User: The target is the flagellar protein FliT from Paenibacillus: MIEQEMTILSLLIELKHKTQQLLEIDIEEEQEIPRLNALQQEQEILSQRLAQFQPAPLNDQIRRVAAECQQLETLFNAKLINFQKVVKTNIDKIERMKQHKHAYQNQYLQAEGYFVDNRN

The starting design is a 73-residue minibinder: SPEPSLLSVLRAIRIAAIVEGVPDTPESQARIVLENPEIREQLLAAAEAEAGEEPETEDERRAAEVVRRVREA

Computed backbone of the complex, before any changes:
Amino acid sequence: MIEQEMTILSLLIELKHKTQQLLEIDIEEEQEIPRLNALQQEQEILSQRLAQFQPAPLNDQIRRVAAECQQLETLFNAKLINFQKVVKTNIDKIERMKQHKHAYQNQYLQAEGYFVDNRN
Amino acid sequence: SPEPSLLSVLRAIRIAAIVEGVPDTPESQARIVLENPEIREQLLAAAEAEAGEEPETEDERRAAEVVRRVREA
């Protein structure tokens, strides 16, 4: 394996490990956000270094590790999309419940207003 | 951000380019996106989430160019 191919492979293995660590983060935990951001910054640095070697050599070991990295990256992106859908659904449910409670409270307050009408 | 960033998806595209042995060009990247429905879905979702944000880095400009090419295809 030539020196350039060893460098590419080393970067891909490092990227794979960072992405695996990223997948282990509980993205629902706010205290985990700084670590998530730090790992993504490390992924960006590795990606920029890898871009300098493209087109990459047709090496089976490089292609196998790169395919693993691709699978992990798209899995993490899918996890984020799914999490955002859950968050949006929950926000919409909360907003609908607030609208219903607000409408109910207005109706109740209006009825009380009929009985406590402006004696002043 | 809970949604994938355009940079995160560009990273997946660049990795897929390594698998195929193609250059790091917007043309090859757009082709990779059109050939990979999951990456395409993620790219367009990230593009919608980041709509109205001005790209500031070379990679952010590259991601925007790939989005433009994918939408025009």

Where does it sit?

Reply: Binder helix 1 lies along a mostly helical surface of FliT, covering nonpolar target residues such as L15, A66 and C69 beside the acidic E44 and E73. Binder helix 3 meets target T74, N77 and I81. All structures and effects on binding here are computed, not measured.

User: The first trial is D59Y, in binder helix 4. The aspartate hydrogen-bonds to target Q48 and sits near the like charge of target E44. What happens?

Reply: It is predicted to diminish binding greatly relative to the baseline, meaning the best design so far. The tyrosine rests against target E44 and hydrogen-bonds to it, the Q48 bond disappears, and binder R14 gains a bond to target S47. These contacts don't explain so large a loss.

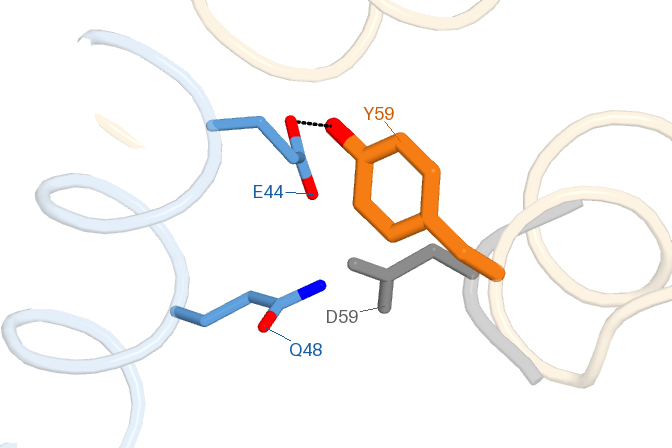
D59Y near target E44 and Q48, with the old side chain gray, the new one orange and target residues blue. Dashes in these pictures mark polar contacts in a single prediction; only those that persist from model to model count as bonds in the text.

User: What about G21L? This loop glycine only grazes target P55, A56 and L58.

Reply: That comes out far behind in the prediction. The leucine reaches target L58, but binder I18 loses target L12 and Q54, and binder R14 loses target A51. Glycine allows unusual backbone shapes, so replacing it may shift the neighboring helix.

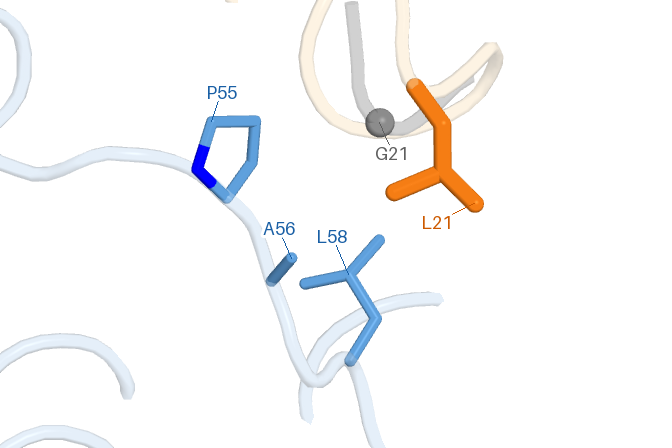
G21L beside target P55, A56 and L58.

User: In binder helix 3, E38 brushes target T74 and A78. How does E38F do?

Reply: The mutation is computed to be unfavorable. The ring hardly reaches target T74, while binder P4 loses target N77 and binder S8 loses its hydrogen bond to target E73. A large nonpolar group probably gains little where it finds so little to cover.

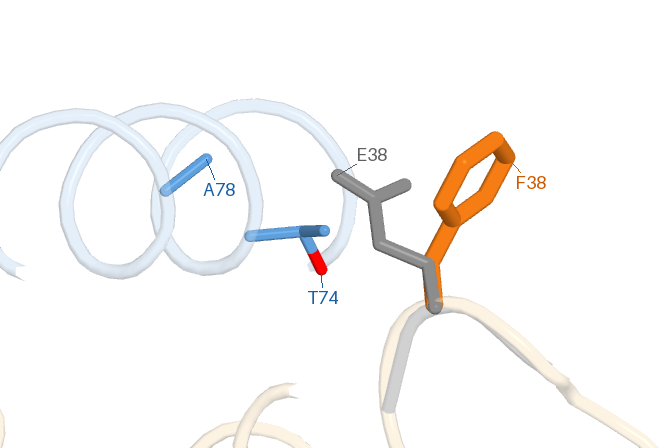
E38F with target T74 and A78.

User: Binder R11, in helix 1, forms salt bridges with target E44 and E73, hydrogen-bonds to target Q43 and lies against target S47. What does R11M do?

Reply: It is predicted to be strongly deleterious. Methionine still fits against target Q43, S47 and E73, but the hydrogen bond and salt bridges are gone. A wholly nonpolar side chain likely suits this polar, acidic patch poorly.

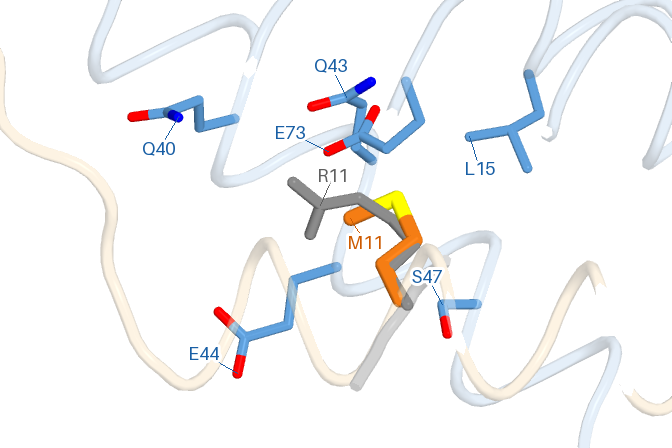
R11M among target Q43, E44, S47 and E73.

User: And R11K+A16S+D59S? Besides the arginine, this changes binder A16, which touches target Q70, and binder D59, the partner of target Q48.

Reply: Together they are predicted to diminish binding sharply. Lysine keeps the links to target Q43 and E73 but not the E44 salt bridge. Binder S16 hydrogen-bonds to target Q70, and binder S59 makes little contact. The lost polar interactions may matter, though no single mutation can be blamed.

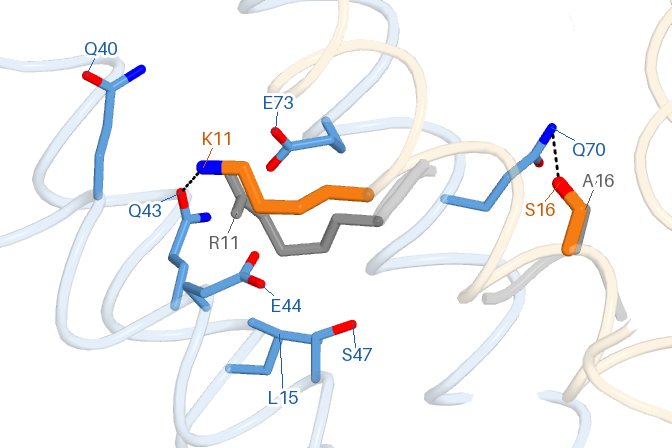
R11K and A16S near target Q43, E44, Q70 and E73.

User: Binder N36 sits in a loop, just within reach of target Q70. How does N36R fare?

Reply: It comes out behind in the prediction. Arginine also only skims target Q70, while binder A16 loses that residue and binder I18 loses target L12 and A56. The cost may be indirect, through the seating of helix 1.

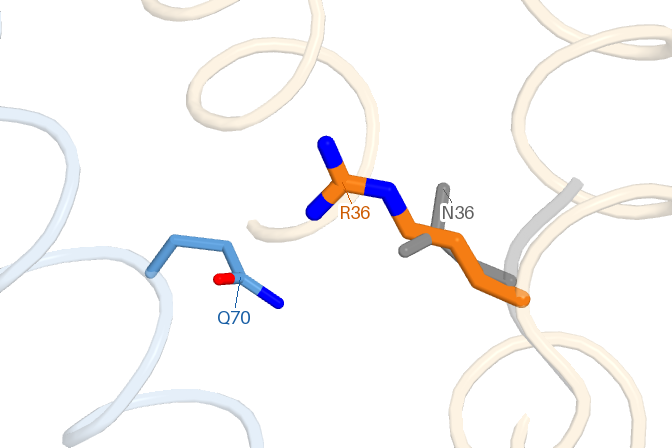
N36R beside target Q70.

User: The next trial is R11N+A16N+I39M. The original residues contact the target's acidic patch, Q70 and T74, respectively.

Reply: This set is computed to be highly unfavorable. The binder cannot be placed reliably, so there are no new contacts to interpret. Asparagine may be too short at position 11, but its effect can't be separated from the others.

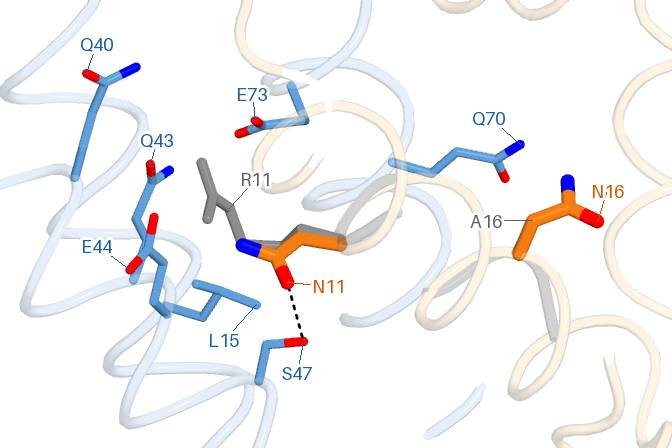
R11N and A16N with target Q43, E44, Q70 and E73.

User: What of R11E+I15W+I18F, all in helix 1? Binder R11 bridges target E44 and E73. Binder I15 nestles against target L15, A66, C69 and Q70, and binder I18 against target L12, L50, Q54, A56 and A66.

Reply: The prediction puts it far behind, again without a trustworthy bound arrangement. Glutamate could be repelled by the acidic patch, and the aromatic rings could crowd the space the isoleucines fill. Either is only an inference.

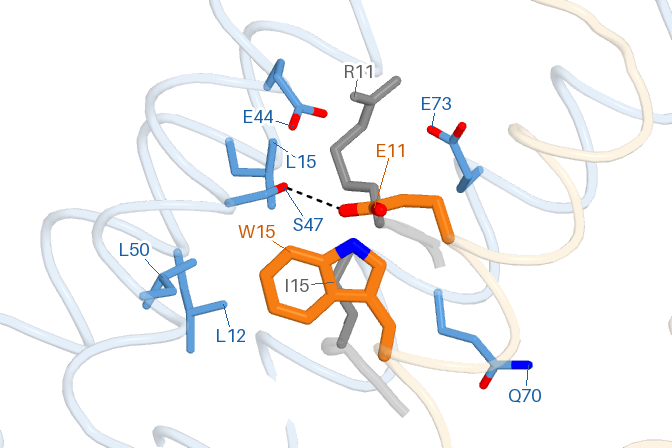
I15W and R11E among target L12, L15, E44, Q70 and E73.

User: How about P2Y+A12T+G21I? Binder P2, in the opening loop, touches target F83, binder A12 touches target E73, and binder G21 lies lightly by the target loop around A56.

Reply: The combination is predicted to be very deleterious. The tyrosine contacts target I27, I33, L36, L80 and F83, the threonine adds a hydrogen bond to target N77, and the isoleucine meets target L58 and R63. Yet binder R14 and I18 lose contacts, much as with G21L. That makes the glycine replacement a suspect, and shows that added contacts need not help.

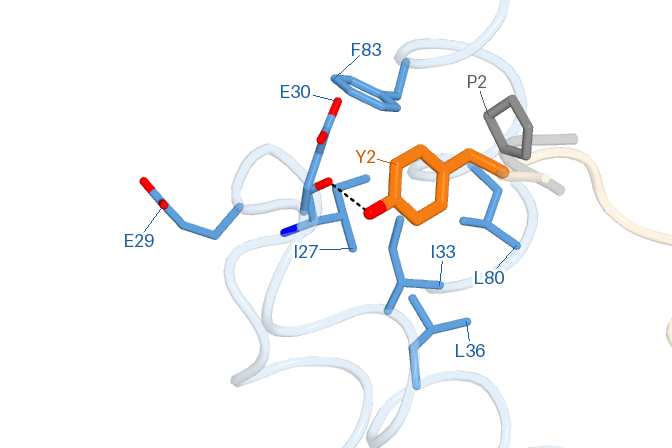
P2Y with target I27, I33, L36, L80 and F83.

User: Binder Q42, in helix 3, hydrogen-bonds to the backbone of target T74 and lies against target N77 and I81. What is the result of Q42T?

Reply: It is predicted to diminish binding. Threonine loses the backbone bond and scarcely reaches target N77 and I81, and binder S8 loses its bonds to target E73 and N77. Glutamine's length seems needed to span this gap.

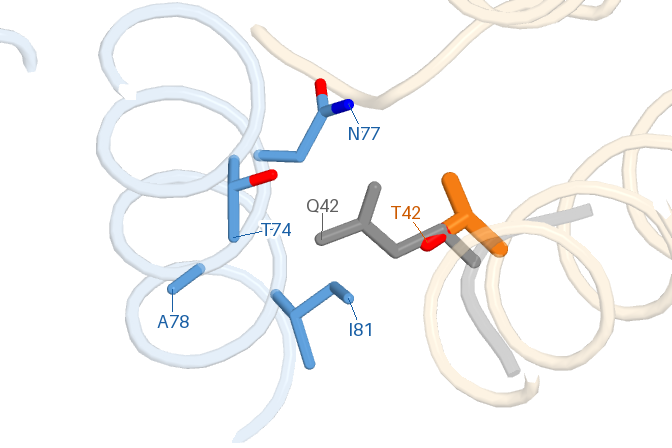
Q42T facing target T74, N77, A78 and I81.

User: Then comes P2I+E3M+A12L. The old residues touch target F83, Q84 and E73, in that order.

Reply: This trial comes out ahead in the prediction and becomes the baseline, carrying all three mutations forward. Binder L12 lies against target Q70, while binder I2 and M3 make no lasting contact. Binder S5 gains a hydrogen bond to target Q84, and binder P4 leaves target N77, L80 and I81. The opening loop appears to rearrange, but the trial doesn't show which mutation helps.

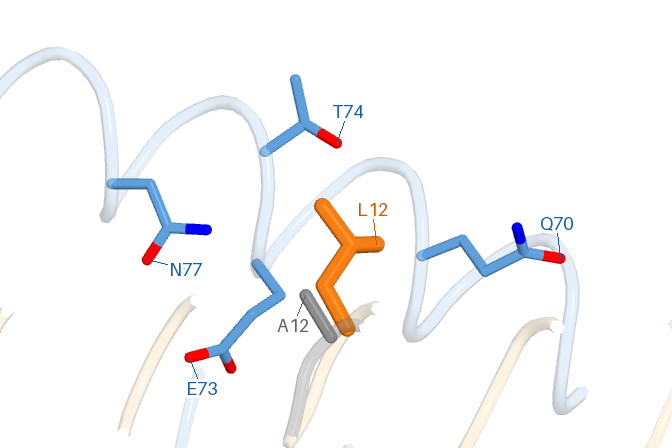
A12L near target Q70, E73, T74 and N77.

User: From that baseline, what about R11K+L12F+R14D? Binder R11 holds its salt bridges, binder L12 touches target Q70, and binder R14 touches target A51 and makes a backbone hydrogen bond with target Q54.

Reply: It is computed to be unfavorable. Lysine stays against the patch without salt bridges, phenylalanine contacts target Q70 with an added backbone hydrogen bond, and aspartate only grazes target S47. Poorer charge pairing with this acidic region is a plausible cause, though the mutations are not tested separately.

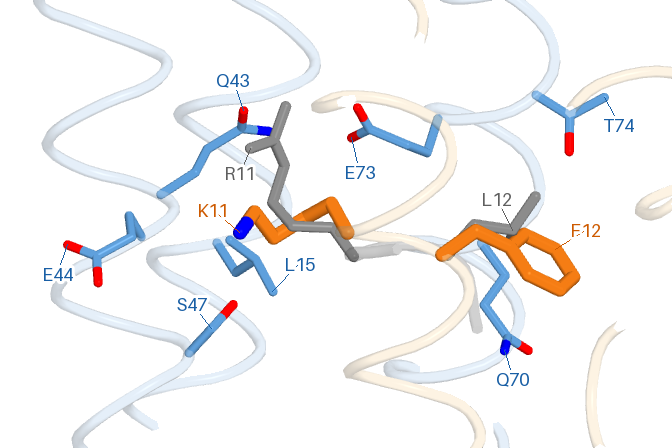
R11K and L12F beside target Q43, E44, Q70 and E73.

User: Binder E48, in helix 3, has only a glancing contact with target K88. What does E48W do?

Reply: It is predicted to be neutral, so the baseline stands. Tryptophan lies against target K85 and K88, with a backbone hydrogen bond to the latter, and binder A49 reaches target Q84. Binder A45 loses target I81 and binder R14 loses target A51, so gains and losses may cancel.

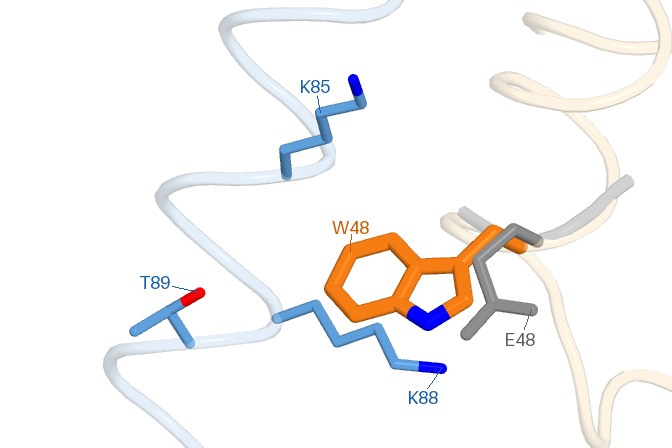
E48W with target K85, K88 and T89.

User: And L12A, which puts alanine back where the binder's leucine touches target Q70?

Reply: The prediction comes out about level, and the baseline keeps its leucine. Alanine returns to target E73, while binder M3 meets target Q84 and binder P4 regains target N77 and L80. The earlier predicted gain therefore seems not to need leucine, which points toward P2I, E3M or the pair.

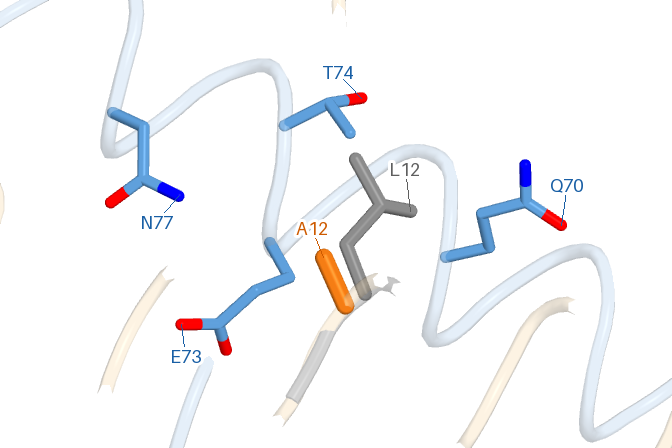
L12A near target Q70, E73, T74 and N77.

User: What about R11Q? The arginine still bonds to target Q43, touches target S47 and pairs with target E44 and E73.

Reply: This is computed to be roughly neutral and is not carried forward. Glutamine keeps only the target S47 contact, and binder S8 loses its bonds to target E73 and N77. Meanwhile binder I2, M3 and P4 settle onto target L80, Q84 and N77. The salt bridges thus look dispensable in this baseline. A long polar side chain may suffice, or the altered loop may compensate.

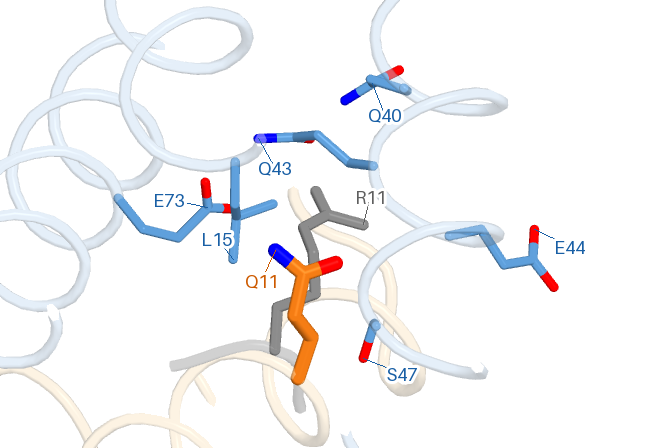
R11Q among target Q43, E44, S47 and E73.

User: How does I15L fare? The binder's isoleucine sits against target L15, A66, C69 and Q70.

Reply: It is predicted to boost binding and joins the baseline. Leucine keeps those neighbors and adds target E73. Binder M3 and P4 gain contacts, while binder S5 and S8 lose hydrogen bonds. Leucine branches farther from the backbone and favors helices, so it may fit this hollow more comfortably.

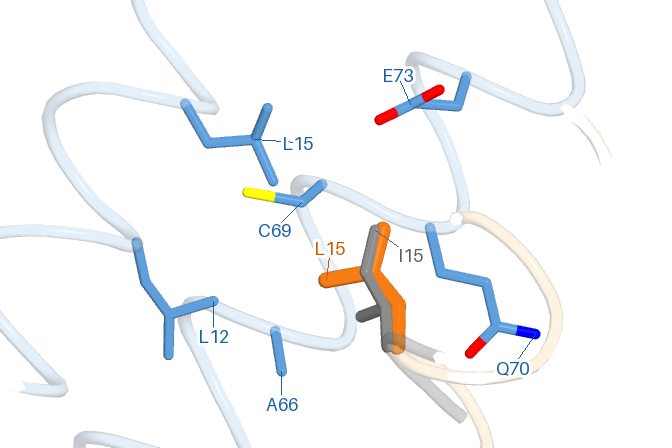
I15L against target L15, A66, C69, Q70 and E73.

User: Which design is best overall?

Reply: The one carrying P2I+E3M+A12L+I15L, which comes out far ahead of the start in the prediction and has a confidently modelled interface: SIMPSLLSVLRLIRLAAIVEGVPDTPESQARIVLENPEIREQLLAAAEAEAGEEPETEDERRAAEVVRRVREA

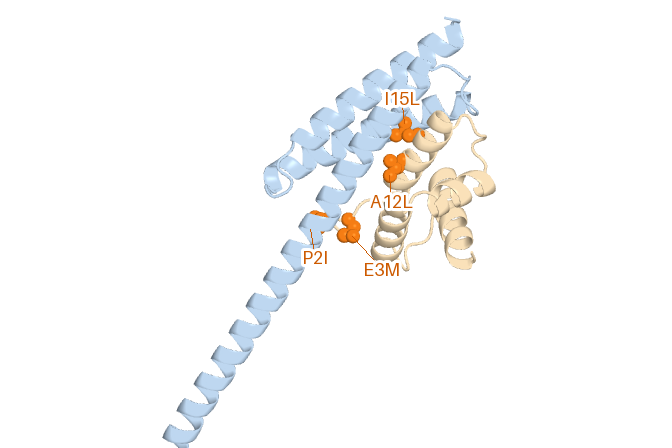
The final complex, with the target pale blue, the binder pale orange and the side chains that differ from the start as orange spheres.

User: So what does this target want from a binder?

Reply: The predictions favor a helix that presents aliphatic side chains to the surface around target L15, A66 and C69. Leucine is preferred to isoleucine at binder position 15, with binder I18 and V19 extending the contact toward target A56 and A67. Position 11, facing target Q43, E44 and E73, appears to want a long polar residue: arginine serves, and glutamine is tolerated in the one background tried. On helix 3, the predictions favor the reach of binder Q42 toward target T74, N77 and I81.

Binder position 12 accepts alanine or leucine, and position 48 glutamate or tryptophan. Isoleucine and methionine at positions 2 and 3 probably help, though their separate roles are unresolved.

The predictions argue against methionine at binder position 11, threonine at 42 and bulky replacements for G21. They also disfavor the larger side chains of N36R, E38F and D59Y at the edge of the interface. Aromatic rings at 15 and 18, and acids at 11 or 14, deserve caution, although they fall behind only in combination with other mutations.